# Side-chain edits in a nanobody modelled against a Lactobacillaceae acylphosphatase

Target, an acylphosphatase from Lactobacillaceae: MRKEIYLYGDTSFGGAKYFAQQNAMTLNLTGLSKKDKEKIIIEVQGPESTLDKYLKKVSKGSPFFKVTKVESKDIDEVSKEKTFAIK

Starting design, a nanobody (VHH) of 119 residues: QVQLQESGGGLVQAGGSLRLSCAASGSTFIFDIMGWYRQAPGKLRELVAAIRSGGKTLYADSVKGRFTISRDNAKNTVYLQMNSLKAEDTAVYYCNAQRFLHTGMLDYWGQGTQVTVSS

Predicted structure:
């Protein structure tokens, strides 16, 4: 299963894409993260129950990135993906 | 091996000042973010201040106007100037340093230094 997740909030200090990556790597998930103004866009792929844990974790934000809104939807899987990339 | 060494903690009266230092050794690179966290008994560790290699800063609301974070990239050292100290600032203060790589993030912590503010 693959999800597209939007995390809205203040991204101005930086590090939010790496926050998304670190949480994904800890859970052995693959995907990507990229910054788009006042949000971080995440695509993350793995087992559904692990994706649910990931979504809950990243929705809490980090000391550098206060998440104010979260949106997610299911998207098509990517074959042969082995990493979580920073875009 | 990267190691972070805090210094400058101690006992101080309310209204007083302390300056914390944290030097990184065993690194050939400049950290992308350095910062200070604190943990009081029975509480979760919380961010106090952070500073990027380029100088951009972030402060917890509870310390704005009283604390100043700075760094010396040549010495791989981060400082926290703590002024107008309050009893509520009593905690163990931890140094943190992060390096961003396209393959992941390196995250290092110091052992902590006690700051005690007496009234």
């Amino acid at each position: 299963m693959r999800k597209e997740i939007y995390l809205y909030g203040d991204t101005s200090f930086g590090g939010a894409k790496y926050f998304a990556q670190q949480n994904a790597m800890t859970l052995n998930l693959t995907g990507l993260s990229k910054k788009d103004k006042e949000k971080i866009i995440i695509e993350v792929q793995g087992p559904e129950s692990t994706l649910d844990k990931y979504l809950k974790k990243v929705s809490k934000g980090s000391p550098f990135f206060k998440v104010t809104k979260v949106e997610s939807k299911d998207i098509d899987e990517v074959s042969k993906e082995k990493t979580f990339a920073i875009k | 091996q990267v190691q972070l060494q805090e210094s400058g903690g101690g006992l101080v009266q309310a209204g007083g000042s302390l300056r914390l230092s944290c030097a990184a050794s065993g690194s050939t690179f400049i950290f992308d973010i350095m910062g200070w966290y604190r943990q009081a008994p029975g509480k979760l560790r919380e961010l106090v201040a952070a500073i990027r290699s380029g100088g951009k800063t972030l402060y917890a609301d509870s310390v704005k106007g009283r604390f100043t974070i700075s760094r010396d990239n040549a010495k791989n050292t981060v400082y926290l100037q703590m002024n107008s100290l309050k009893a509520e600032d009593t905690a163990v203060y931890y140094c943190n340093a992060q390096r961003f790589l396209h393959t992941g993030m390196l995250d290092y912590w110091g052992q902590g230094t006690q700051v005690t503010v007496s009234s």

The site comprised target loop residues, including S12, F13, G14, G15, P63 and F64, and a helical stretch from Y18 to M25. Numbering is sequential along each chain and follows no antibody scheme. All structures and binding outcomes were computed from models of the complex; none was measured.

In the starting design, binder residues I33 (CDR1), A50 and L58 (both CDR2) lay against target F13 and F64. In the framework, Y37 met target P63, and L47 met P63 and F64. R52 and K56 of CDR2 rested on target F13 and hydrogen-bonded to the backbones of F13 and S12, respectively. From CDR3, F100 reached target G15 and Y18, and M105 reached Q22. Each step applied an edit to the current lead, the best design up to that point, which was initially the starting design.

## 1. R52->F

The edit R52->F, in CDR2, made predicted binding much weaker. Arginine had both lain against target F13 and hydrogen-bonded to its backbone. Phenylalanine cannot donate that bond, which may explain the decline, but the variant could not be placed reliably on the target. The starting design remained the lead.

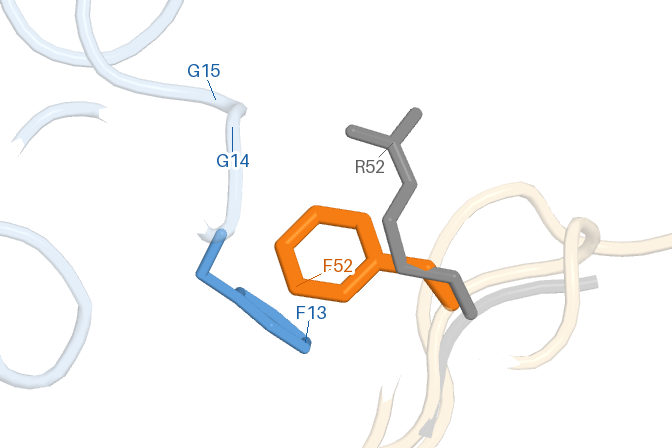
R52->F overlaid on the earlier pose near target F13, G14 and G15, with the old side chain gray, the new one orange and target residues blue. The close-ups each come from a single predicted structure, whose polar contacts are dashed; the text counts only contacts that most of the models share.

## 2. L58->A

Shortening a CDR2 side chain with L58->A was expected to hurt binding, and the edit was dropped. Leucine had bridged the rings of target F13 and F64. A methyl group would probably leave that hydrophobic surface less covered, although the model was too uncertain to show the new contacts.

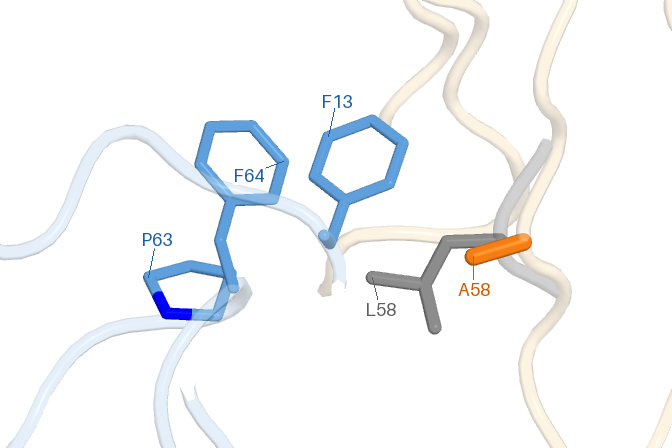
L58->A overlaid on the earlier pose, with target F13, P63 and F64.

## 3. L101->P

With L101->P in CDR3, the nanobody was predicted to bind far worse, so leucine stayed. It had only grazed target Y18, and the variant had no dependable bound arrangement. Proline restricts the backbone and lacks an amide hydrogen, so a disturbed loop seemed a likelier cause than the loss of such a light contact.

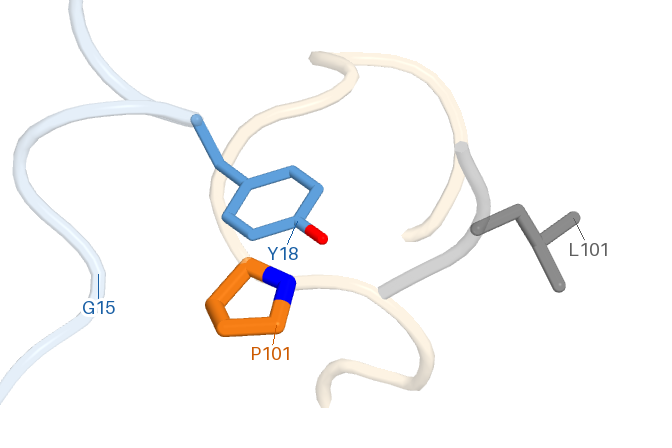
L101->P overlaid on the earlier pose, with target G15 and Y18.

## 4. L58->F

L58->F weakened predicted binding and was set aside. Leucine had touched both target F13 and F64, whereas phenylalanine kept only F13. The flat, rigid ring apparently fitted this aromatic pair less well than a branched aliphatic side chain did.

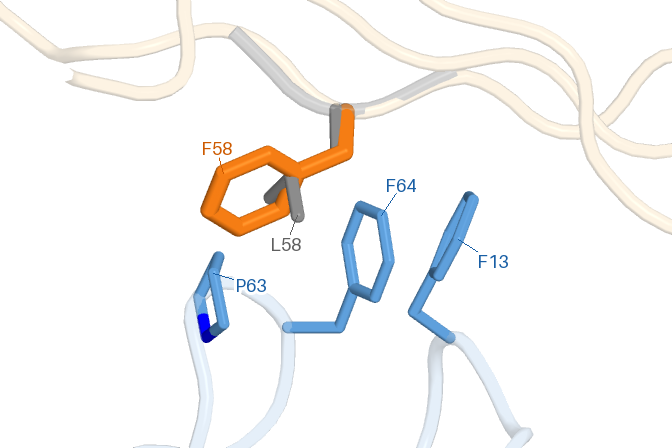
L58->F beside target F13, P63 and F64.

## 5. H102->E

H102->E, in CDR3, strengthened predicted binding, and the variant became the current lead. Histidine had brushed target Q21 and I86, and glutamate brushed only I86, so direct contacts did not explain the gain.

Nearby, the backbones of binder L101 and T103 gained hydrogen bonds to target Y18 and Q21, respectively. Binder Y37 meanwhile left target P63, and K56 lost its bond to the target S12 backbone. The edit may have let CDR3 settle more favorably against the helix.

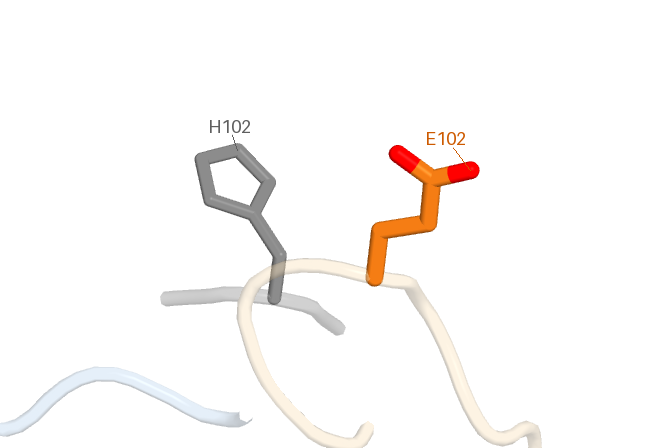
H102->E, with no target residue close enough to be drawn.

## 6. R52->L

Relative to the new lead, R52->L was predicted to bind worse and was not kept. Leucine still lay against target F13 but could not reproduce arginine's hydrogen bond to its backbone. Hydrophobic contact alone appeared insufficient here.

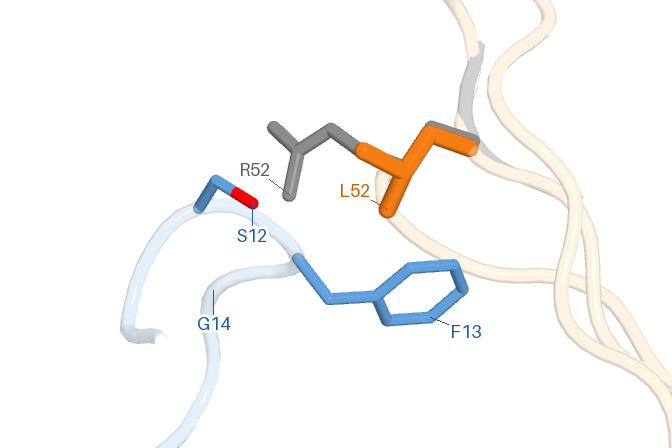
R52->L beside target S12, F13 and G14.

## 7. F100->Y

Predicted binding was weaker after F100->Y in CDR3, leaving the lead unchanged. Phenylalanine had covered target G14, G15 and Y18; tyrosine retained G15 and Y18 but lost G14. Glycines allow a ring to approach the backbone closely, and the added hydroxyl may have disturbed that fit.

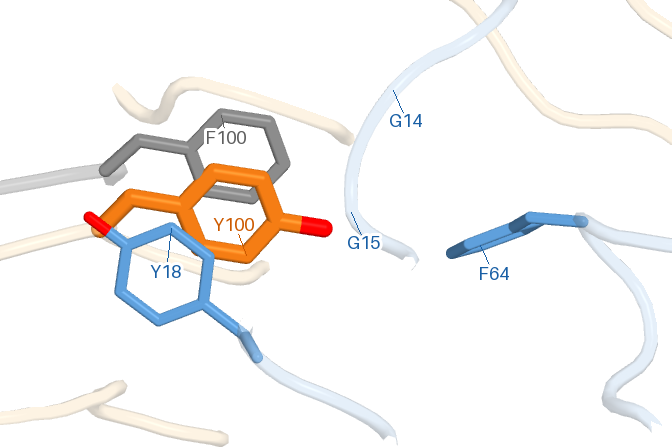
F100->Y among target G14, G15, Y18 and F64.

## 8. M105->E

The CDR3 edit M105->E was expected to hurt binding severely and was discarded. In the current lead, methionine rested on target Y18. The variant's position on the target was uncertain, but placing a carboxylate against an aromatic surface would plausibly cost both nonpolar contact and hydration.

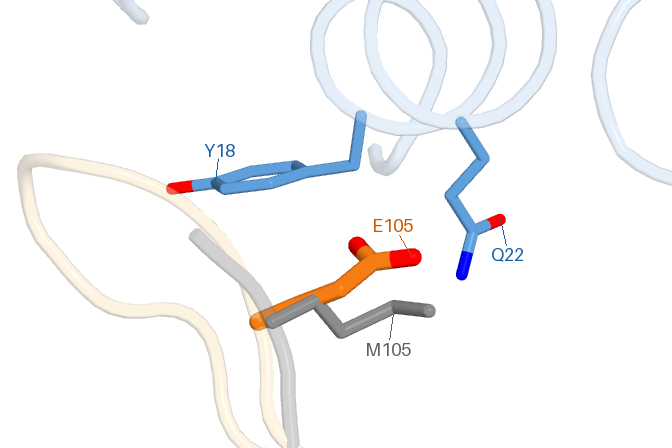
M105->E overlaid on the earlier pose, with target Y18 and Q22.

## 9. Q98->L

Q98->L, also in CDR3, was predicted to bind better and was carried forward with H102->E as the current lead. Glutamine had scarcely reached target F64, whereas leucine nestled against both F19 and F64. A nonpolar side chain probably suited these rings better than an amide, and it linked the target's helix to its loop.

Binder Y37 regained target P63, and K56 recovered its bond to the target S12 backbone. The backbone of binder E102 now bonded to target Q21, while the bonds from L101 and T103 disappeared.

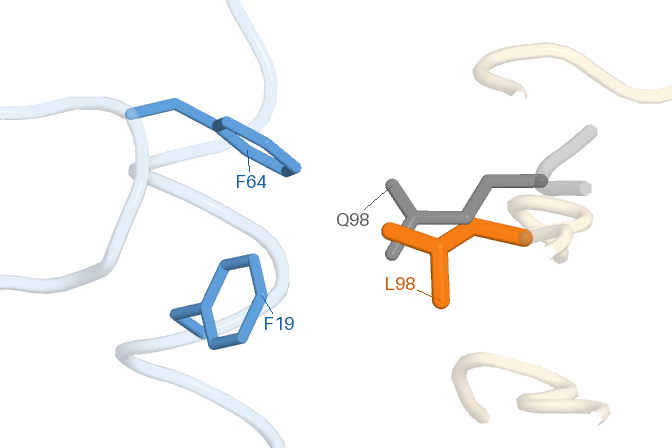
Q98->L beside target F19 and F64.

## 10. L98->T

Predicted binding fell sharply with L98->T, and leucine was retained. Threonine made no persistent target contact where leucine had met F19 and F64, and binder M105 also lost its hold on target Y18 and F19. The short, polar side chain seemed unable to sustain this hydrophobic cluster.

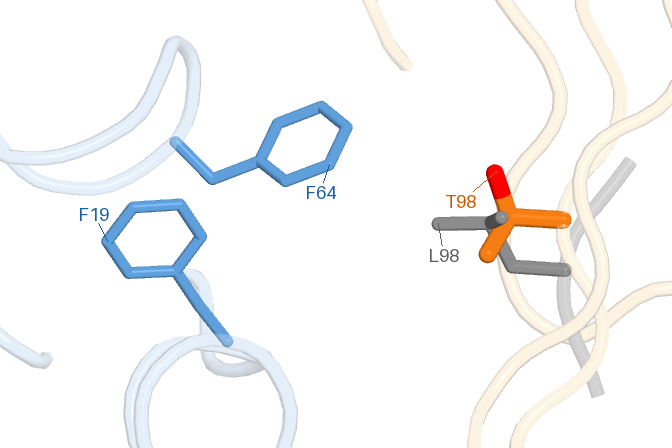
L98->T beside target F19 and F64.

## 11. R52->W

R52->W gave much weaker predicted binding and was rejected. No trustworthy complex emerged to compare with arginine's contact and backbone bond at target F13. Tryptophan has a hydrogen-bond donor, but its bulky, rigid ring probably could not present it as arginine did.

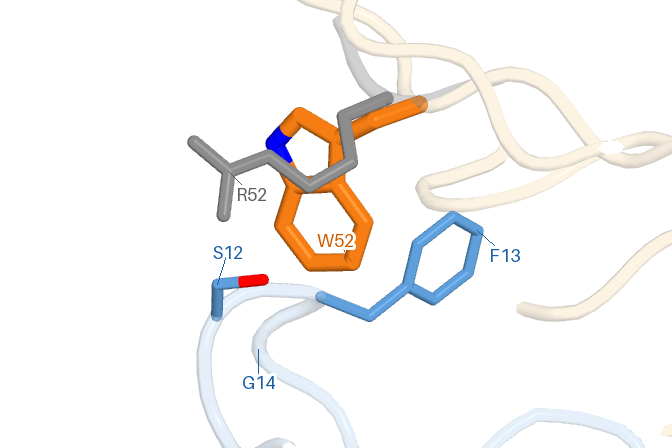
R52->W with target S12, F13 and G14.

## 12. R52->V

The nanobody carrying R52->V was predicted to bind worse than the current lead and did not replace it. Valine touched target F13 without the backbone hydrogen bond. Binder Y37 lost target P63, L98 lost F19, and K56 lost its bond to the S12 backbone. Binder L101 and T103 regained their backbone bonds to target Y18 and Q21, evidently without making up the difference.

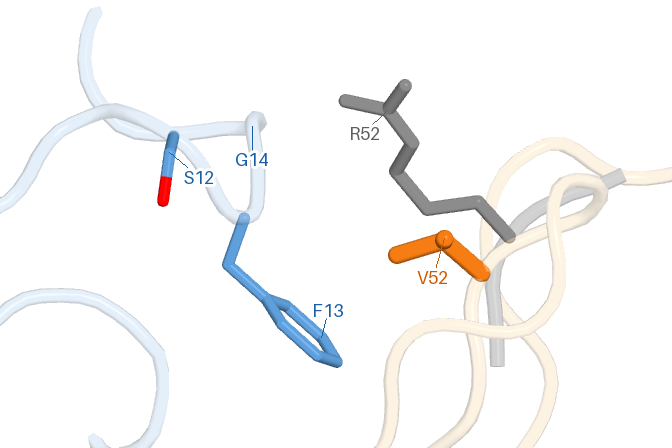
R52->V beside target S12, F13 and G14.

## 13. L58->K

L58->K was expected to hurt binding, so the lead stood. Lysine contacted target F13 and F64 just as leucine had, and the contacts alone therefore did not account for the result. A charged, flexible side chain may simply be less comfortable against these rings.

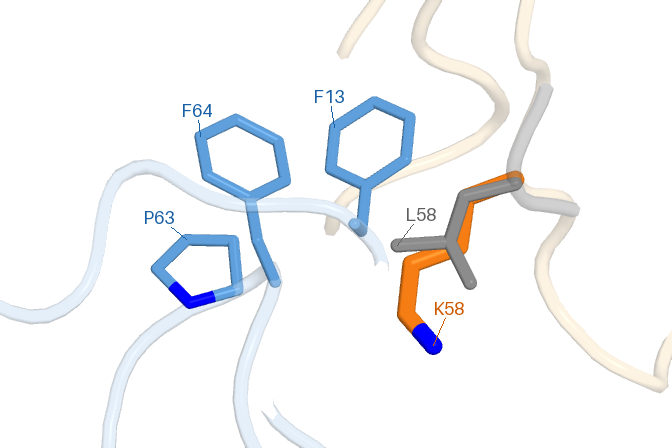
L58->K beside target F13, P63 and F64.

## 14. M105->Y

After M105->Y, predicted binding was far weaker, and methionine was kept. It had lain on target Y18 and F19, whereas tyrosine met Q22 instead. Binder T103 gained contact with target M25, and the G104 backbone bonded to Q21, but L98 lost target F19 and K56 lost a hydrogen bond to S12. The larger ring apparently could not occupy methionine's place and shifted CDR3 along the helix.

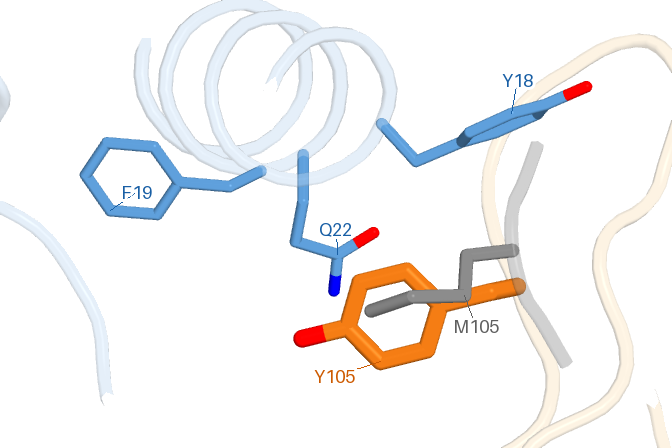
M105->Y beside target Y18, F19 and Q22.

## 15. G104->D

G104->D, in CDR3, lowered predicted binding strength and was not adopted. Glycine had skimmed target Q21 and M25, and aspartate only skimmed Y18 and Q21. Backbone bonding switched from binder E102 back to L101 and T103, and L98 lost target F19. Glycine's conformational freedom may have helped the loop keep L98 seated.

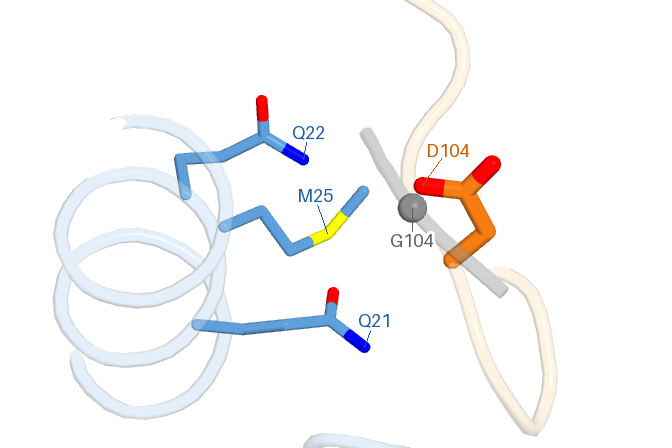
G104->D near target Q21, Q22 and M25.

## 16. F100->V

F100->V was predicted to bind much worse, and phenylalanine remained. The ring had spanned target G15 and Y18, but valine reached only Y18. Binder L98 and M105 both lost target F19, and K56 lost a hydrogen bond to target S12. These wider losses suggested that the ring also helped position its neighbors.

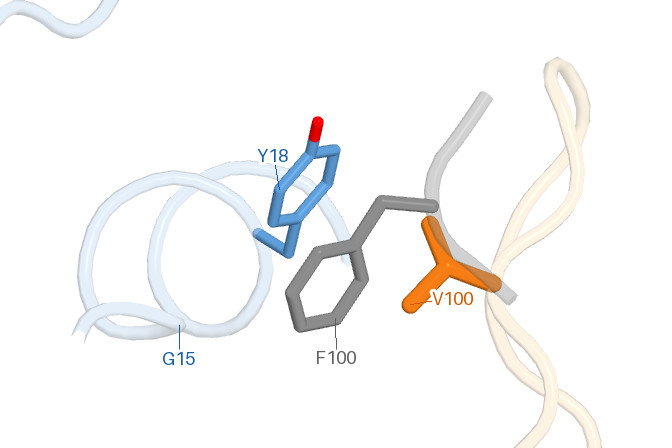
F100->V beside target G15 and Y18.

## 17. R52->M

A large drop in predicted binding followed R52->M, and the edit was not retained. Methionine preserved contact with target F13 but not the bond to its backbone. Binder K56 also lost a hydrogen bond to target S12, and M105 left Y18. Length and flexibility thus seemed no substitute for arginine's guanidinium group.

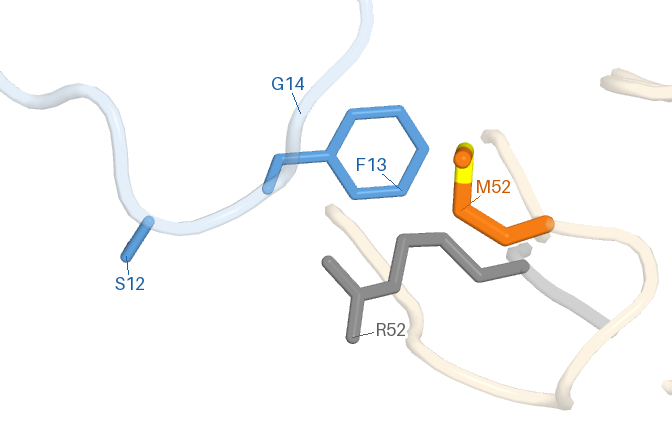
R52->M beside target S12, F13 and G14.

## The final design and what the target favors

The best design overall was the lead from step 9, which carried H102->E and Q98->L. It was predicted to bind far better than the starting design, and its interface was modelled with confidence.

Final design: QVQLQESGGGLVQAGGSLRLSCAASGSTFIFDIMGWYRQAPGKLRELVAAIRSGGKTLYADSVKGRFTISRDNAKNTVYLQMNSLKAEDTAVYYCNALRFLETGMLDYWGQGTQVTVSS

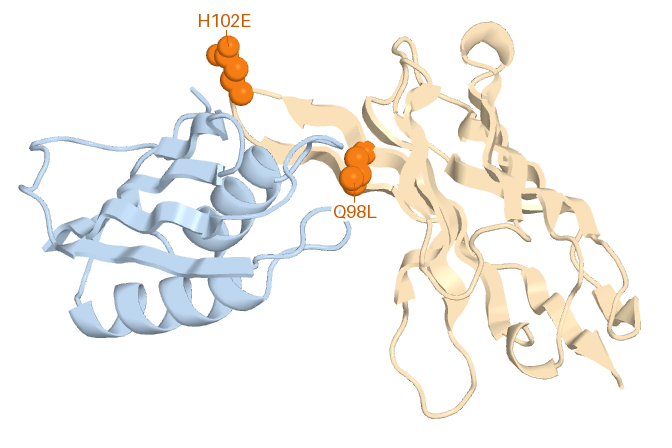
The whole final complex, with the target pale blue, the binder pale orange and the side chains that differ from the start as orange spheres.

The predictions favored nonpolar side chains of well-matched shape around the target's aromatic residues. Leucine at binder position 58 covered target F13 and F64 and outperformed smaller, aromatic and charged replacements. Binder I33, Y37, L47 and A50 completed the surface over target F13, P63 and F64, though they were never varied. In CDR3, the models preferred leucine at 98 against target F19 and F64, phenylalanine at 100 over G15 and Y18, and methionine at 105 against Y18 and F19.

Among polar contacts, the predictions most consistently favored binder R52, which both covered target F13 and bonded to its backbone; every aliphatic or aromatic replacement tried was predicted to bind worse. Binder K56, also unvaried, added hydrogen bonds to target S12. Glutamate was preferred to histidine at binder position 102, probably through its effect on the loop, since its final bond to target Q21 came from the backbone.

The models argued against polar side chains at binder position 98, tyrosine or valine at 100, and glutamate or tyrosine at 105. They also disfavored proline at 101 and aspartate at 104, where light contact with the target did not mean freedom to substitute.